A tryptophan on a β-strand marks the binding site on this DUF6984 domain-containing protein from Stenotrophomonas, with a loop phenylalanine and several acidic residues nearby. The binder is a 64-residue helical miniprotein. All structures and binding outcomes here are computed, and none has been measured.

Target sequence: MSDESRLHDHECRRFLDPEEKGLVTVLIDKAGQLNLPTGWLDRVQVIPLDDGGMGSLRFLPLMKRERRMGRQAAEVCFVDDDGVGVIVTLNLDEDDFPFELDVWKTNFQPLVHGLKVP

Starting binder: QKELREKEEKFIDRQLRKARERLLKNLSEEEADEIVDALQEAFENGTMSAEEVLFIIKIIMKAQ

Computed backbone of the complex, before any changes:
């Protein structure tokens, strides 16, 4: 349709918070050796995706470049404070850099606690 | 209800776009579109629940 997603890239970007960093660290460890620049975890910016408060994030590249979805690298699961399962997936672009943190709470409701490190 | 359905549709649409990109690694555009369209139709007509469609999408995304 329109390029509404482009309007979000500039206005919504932020750094990872501590819980997000912990979860991403677990996923990176499960994925295996990724060739990330030193300090990447503290320097990367993200854009929250509009998923109704489940917590999905788009990782921005450190240097602007065109990117396509490459592969799912790792996944973890936890149970939110309301007893509902949450599946979190680290997706990489075609250059093996983090592309997306995909969060699916199985009832599609917002996270009660926020992201947990399993 | 309608708000939940809209959330499901939006999330599934995003997943289907990623699944299409994954399928294109080994399939033609016609073949990838056929699979994606079948999943989308199954969700829209109620043949499969959101969870069932998402499970299949996860299988597609994990295929290595």
């Amino acid at each position: 349709m329109s390029d509404e997603s482009r309007l979000h890239d500039h206005e919504c970007r932020r750094f990872l918070d501590p819980e997000e960093k912990g979860l991403v660290t677990v996923l990176i460890d499960k994925a295996g050796q990724l060739n990330l620049p030193t300090g990447w975890l503290d320097r990367v910016q993200v854009i929250p995706l509009d998923d109704g408060g489940m917590g999905s994030l788009r990782f921005l590249p450190l240097m602007k470049r065109e990117r396509r979805m490459g592969r799912q690298a790792a996944e973890v699961c936890f149970v939110d404070d309301d007893g509902v399962g949450v599946i979190v997936t680290l997706n990489l672009d075609e250059d093996d850099f983090p592309f997306e943190l995909d969060v699916w709470k199985t009832n599609f409701q917002p996270l009660v606690h926020g992201l947990k490190v399993p | 209800q309608k708000e939940l359905r809209e959330k499901e549709e939006k999330f599934i649409d995003r997943q289907l776009r990623k699944a299409r990109e994954r399928l294109l690694k080994n399939l033609s555009e016609e073949e990838a579109d056929e699979i994606v369209d079948a999943l989308q139709e199954a969700f829209e007509n109620g043949t499969m629940s959101a969870e069932e469609v998402l499970f299949i999408i996860k299988i597609i995304m994990k295929a290595q």

At the start, F11 on binder helix 1 and L54 on helix 3 lie against target W104 and F108. Binder R14 and K18 form salt bridges with target E100 and D102, while binder K58 and K62 pair with target E75. Each variant edits the binder and is compared with the working design, the best one so far.

## Variant 1: R22K

Our model estimates that R22K leaves binding about the same. On helix 1, the arginine only grazes target G70 and R71, and the lysine finds no lasting partner, so little seems to be at stake. The working design keeps R22.

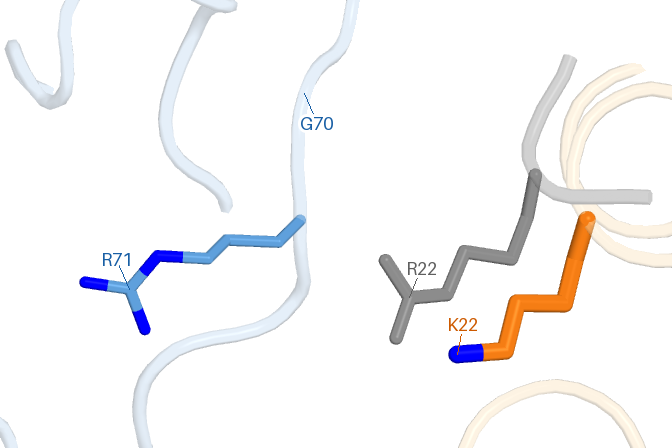
R22K beside target G70 and R71, with the old side chain gray, the new one orange and target residues blue. Each close-up shows one of several predicted models, with close polar atoms joined by dashes; the text goes by what most predictions agree on, which may be fewer bonds.

## Variant 2: K7E

In silico, the K7E variant's affinity declines relative to the working design. Both side chains rest on target G52 from helix 1, and the glutamate adds a hydrogen bond to its backbone. However, it also brings negative charge close to target D50, and that repulsion probably outweighs the gain. K7 stays.

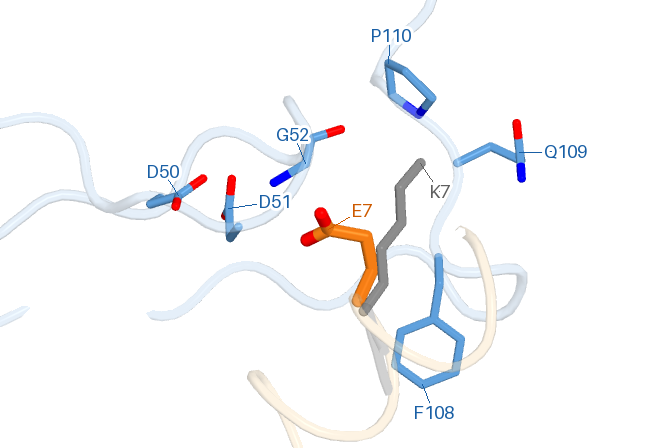
K7E near target D50, D51 and G52.

## Variant 3: F11Q

Under F11Q, predicted binding is worse. The phenylalanine packs against target D51, M54, V103, W104 and F108, whereas glutamine reaches only F108. A polar amide appears unable to replace the ring in this largely hydrophobic patch, and the edit is dropped.

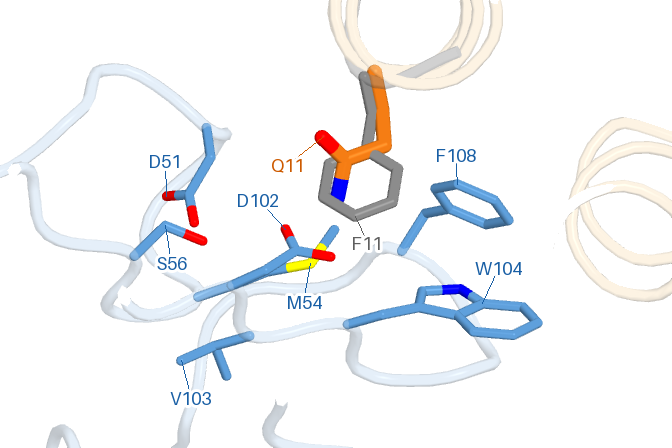
F11Q among target M54, V103, W104 and F108.

## Variant 4: E21D

Our model estimates that E21D strengthens binding. The helix 1 glutamate only brushes target R68, while the shorter aspartate packs against R68 and M69 and hydrogen-bonds to the M69 backbone. Binder R22 and K25 also engage target G70, suggesting that this stretch of helix now sits closer. This variant becomes the working design.

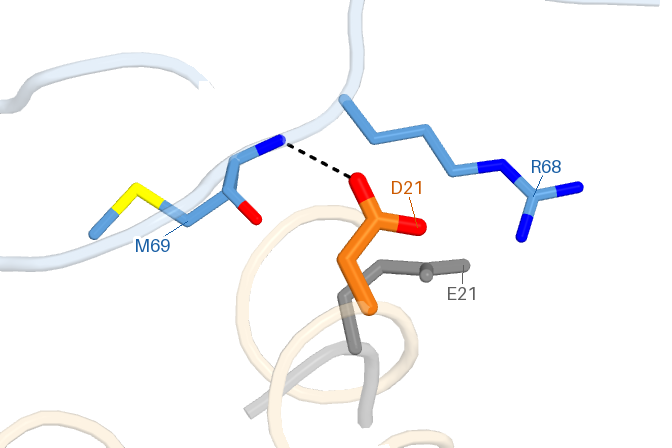
E21D beside target R68 and M69.

## Variant 5: K7L, F11A and L54R

In silico, combining K7L, F11A and L54R lowers affinity. L7 still touches target G52, and R54 keeps the packing on target W104 and F108 while adding a salt bridge to D102. A11, however, retains only F108. Losing the ring is a likely cause, given F11Q, but the edits are not separated here. None is kept.

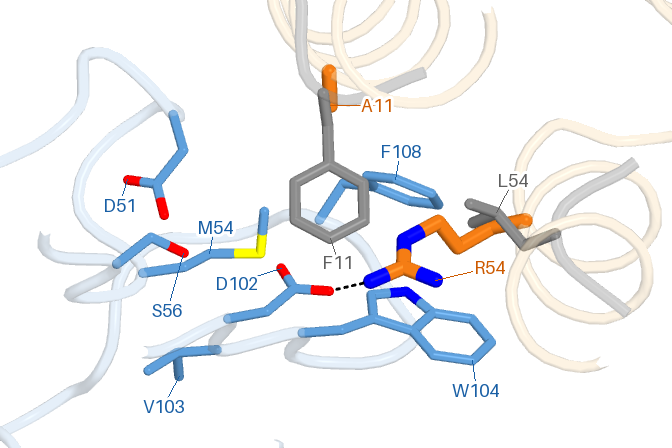
F11A and L54R near target D102, W104 and F108.

## Variant 6: R22S, L54M and K62R

Under R22S, L54M and K62R together, predicted binding is far better. S22 gives up arginine's packing on target M69 but preserves the hydrogen bond to the G70 backbone. Binder M54 covers target W104 and F108 as leucine did. On helix 3, R62 packs on target Q72, which lysine scarcely reached, and Q72 gains hydrogen bonds with binder K58 and the M61 backbone. Closer seating of helix 3 may explain the gain, though no single edit can be credited. All three enter the working design.

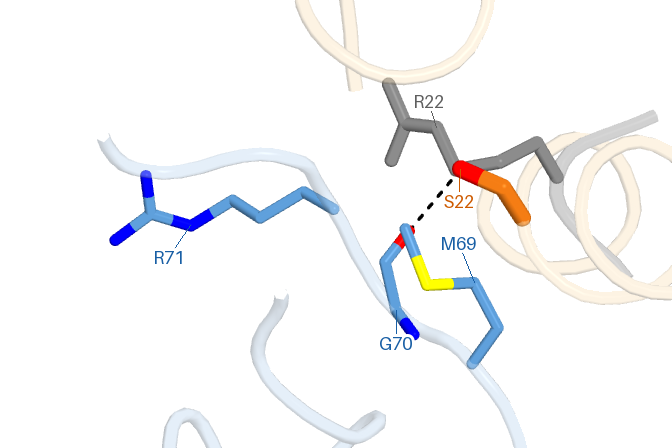
R22S beside target M69, G70 and R71.

## Variant 7: K18R

Our model estimates that K18R weakens binding. The helix 1 lysine packs on target M69 and E100 and pairs with E100 and D102. Arginine trades D102 for target D3 and reaches F99, but approaches the positive target R58. Its larger head group may fit this spot poorly, so K18 remains.

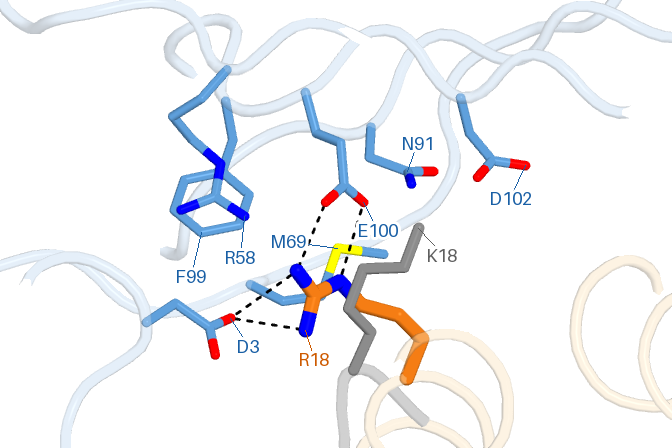
K18R among target D3, R58, E100 and D102.

## Variant 8: F55E

In silico, the F55E variant's affinity is on par with the working design. The helix 3 phenylalanine touches target W104, and glutamate makes no stable contact. That packing seems dispensable, perhaps because other binder residues also cover W104. The edit is not adopted.

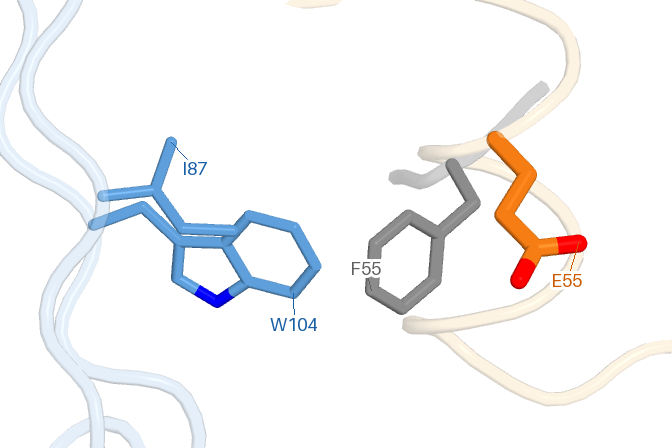
F55E near target I87 and W104.

## Variant 9: Q15R

Under Q15R, predicted binding is essentially unaffected. On helix 1, a hydrogen bond to target D102 gives way to salt bridges with D51 and D102. With binder R14 and K18 already serving this acidic patch, extra positive charge may add little. Q15 stays.

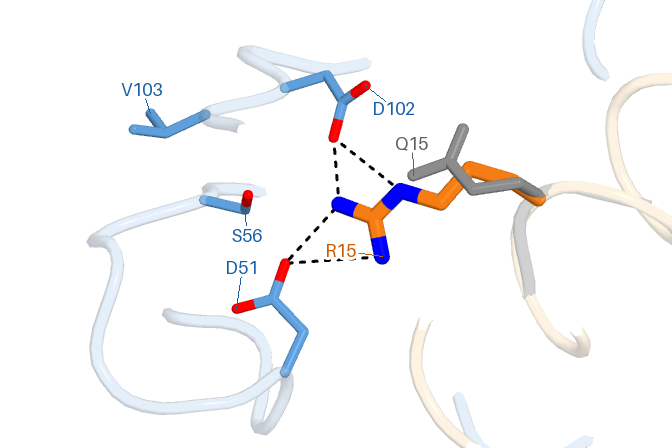
Q15R beside target D51 and D102.

## Variant 10: Q64M

Our model estimates that Q64M diminishes binding. The C-terminal glutamine lightly touches target G70 and R71, and methionine settles on nothing. Binder D21 loses its packing on target R68 and M69, but the contacts offer no clear cause. The edit is discarded.

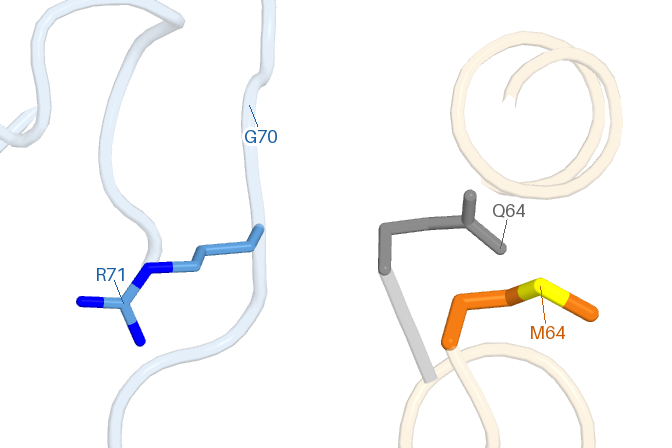
Q64M near target G70 and R71.

## Variant 11: F11Q, D13N and S22R

In silico, affinity falls with F11Q, D13N and S22R combined. Q11 again holds only target F108, giving up D51, M54 and W104. Position 13 on helix 1 has no steady contact in either form, and R22 keeps the hydrogen bond to the target G70 backbone. F11Q is the main suspect, since it was unfavorable alone. The working design stands.

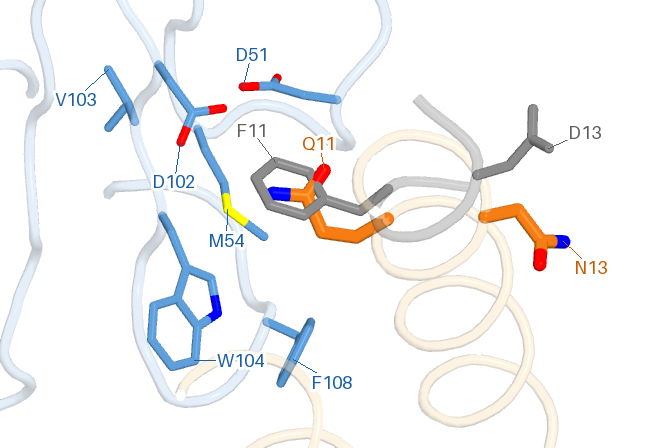
F11Q and D13N, with target M54, W104 and F108.

## Variant 12: E51P, K58E and R62E

Under E51P, K58E and R62E, predicted binding is far worse. Binder K58 had a salt bridge to target E75 and hydrogen bonds to Q72 and T89, and R62 packed on Q72. These vanish, and both new glutamates face the like charge of E75. P51 touches target F108 in place of W104 and could also strain helix 3. Repulsion probably contributes, though the effects cannot be separated. All three are rejected.

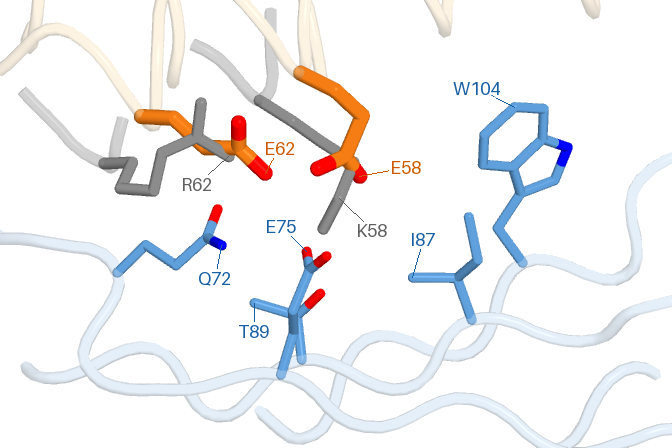
K58E and R62E near target Q72, E75 and T89.

## Variant 13: M61F

Our model estimates that M61F makes little difference to binding. Near the end of helix 3, phenylalanine keeps methionine's packing on target M69 and the backbone hydrogen bond with Q72. It also packs on Q72, apparently without net benefit. M61 is retained.

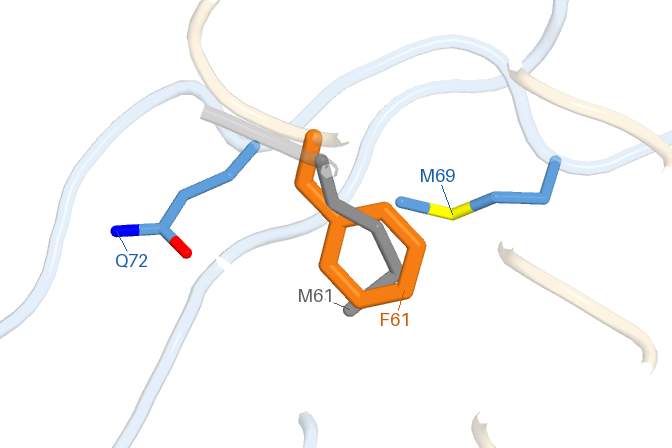
M61F against target M69 and Q72.

## Variant 14: K18L

In silico, the K18L variant roughly matches the working design in affinity. Leucine keeps the contact with target M69 but loses the salt bridges to E100 and D102. A charge therefore seems optional here, possibly because binder R14 pairs with the same acids. K18 stays.

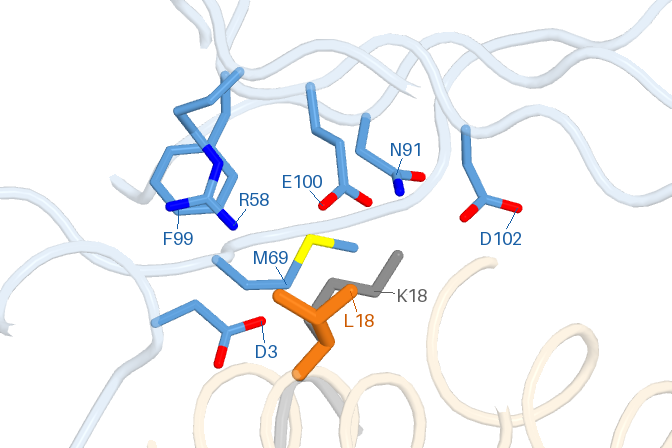
K18L near target M69, E100 and D102.

## Variant 15: K18F

Under K18F, predicted binding is much worse. The ring packs on target M69, F99 and E100 but forms no salt bridges, and binder D21 and S22 lose contacts with target R68 through G70. Since leucine tolerated the loss of charge, the rigid ring more likely displaces the neighboring helix turn. The edit is dropped.

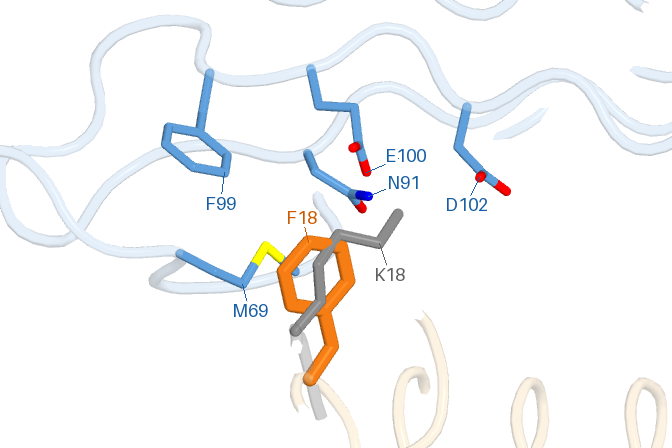
K18F among target M69, F99 and E100.

## Variant 16: K18W

Our model estimates that K18W reduces binding. Tryptophan spreads over target M69, G70, N91, F99 and E100 and hydrogen-bonds to E100, yet binder D21 again leaves R68 and M69. Bulk seems costly here despite the broader contact, although size alone does not explain why phenylalanine fares worse. K18 is kept.

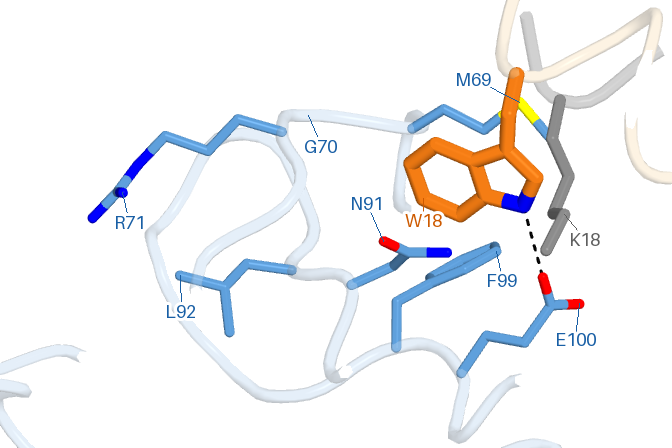
K18W among target M69, N91, F99 and E100.

## Variant 17: M61Y

In silico, the M61Y variant's affinity drops below that of the working design. Tyrosine packs on target M69 and Q72, as phenylalanine did, but the backbone hydrogen bond with Q72 disappears. The added hydroxyl may nudge the helix end out of place. M61 remains.

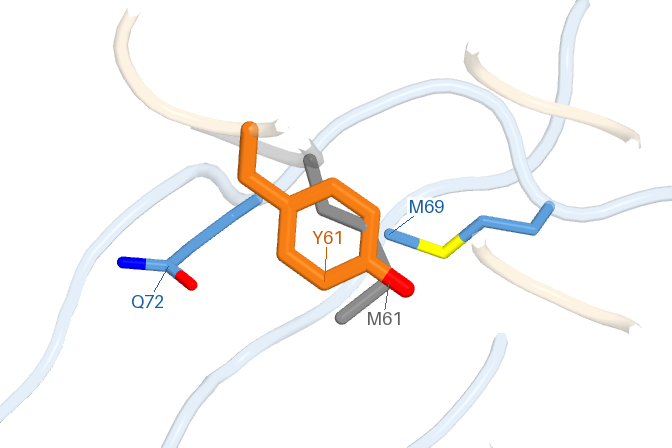
M61Y against target M69 and Q72.

## Variant 18: R14N, Q15R and E51L

Under R14N, Q15R and E51L, predicted binding is far worse. N14 loses arginine's salt bridges to target E100 and D102 and makes no lasting contact. R15 pairs with target D51 and D102 and hydrogen-bonds to S56, while L51 touches W104 as glutamate did. Q15R was neutral alone, so R14N is the likeliest cause, though it is not isolated. None is adopted.

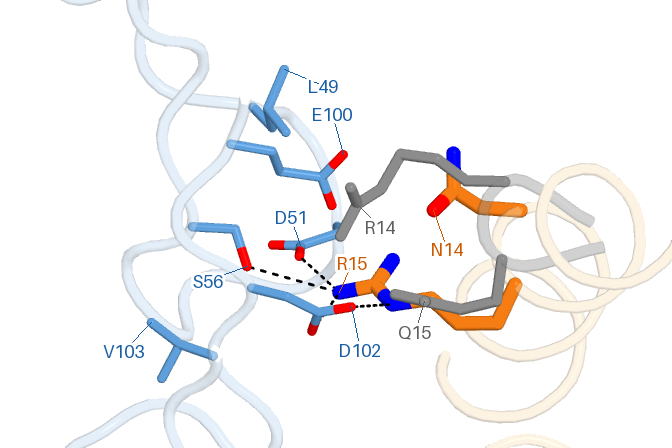
R14N and Q15R near target D51, E100 and D102.

## Variant 19: K58L

Our model estimates that K58L boosts binding. Leucine gives up the salt bridge to target E75 and the hydrogen bonds to Q72 and T89, but keeps the packing on W104 and adds I87. A nonpolar side chain probably suits this surface better than lysine, whose charge is costly to bury. This variant becomes the working design.

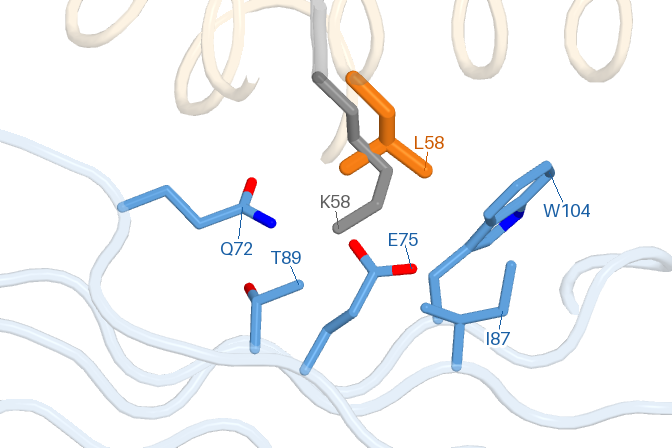
K58L beside target E75, I87 and W104.

## What the target favors

The best design carries E21D, R22S, L54M, K58L and K62R. It is predicted to bind far better than the starting design, with a confidently modelled interface.

Final binder: QKELREKEEKFIDRQLRKARDSLLKNLSEEEADEIVDALQEAFENGTMSAEEVMFIILIIMRAQ

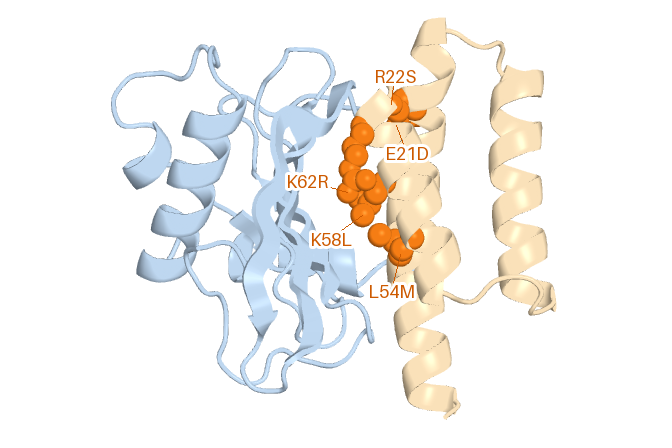
The final complex, with the target pale blue, the binder pale orange and side chains that differ from the start as orange spheres.

The predictions favor hydrophobic cover for target W104, F108 and I87, supplied by an aromatic ring at binder position 11, methionine at 54 and leucine at 58. Around this core, they favor arginine at 14 facing target E100 and D102, and a short aspartate at 21 against target R68 and M69. Serine at 22 and arginine at 62, which finally pairs with target E75, are supported only jointly with L54M.

Position 18 accepts lysine or leucine, and position 61 methionine or phenylalanine. The predictions argue against small or polar residues at 11, arginine or aromatic rings at 18, tyrosine at 61, and acidic side chains near target D50 or, less certainly, E75.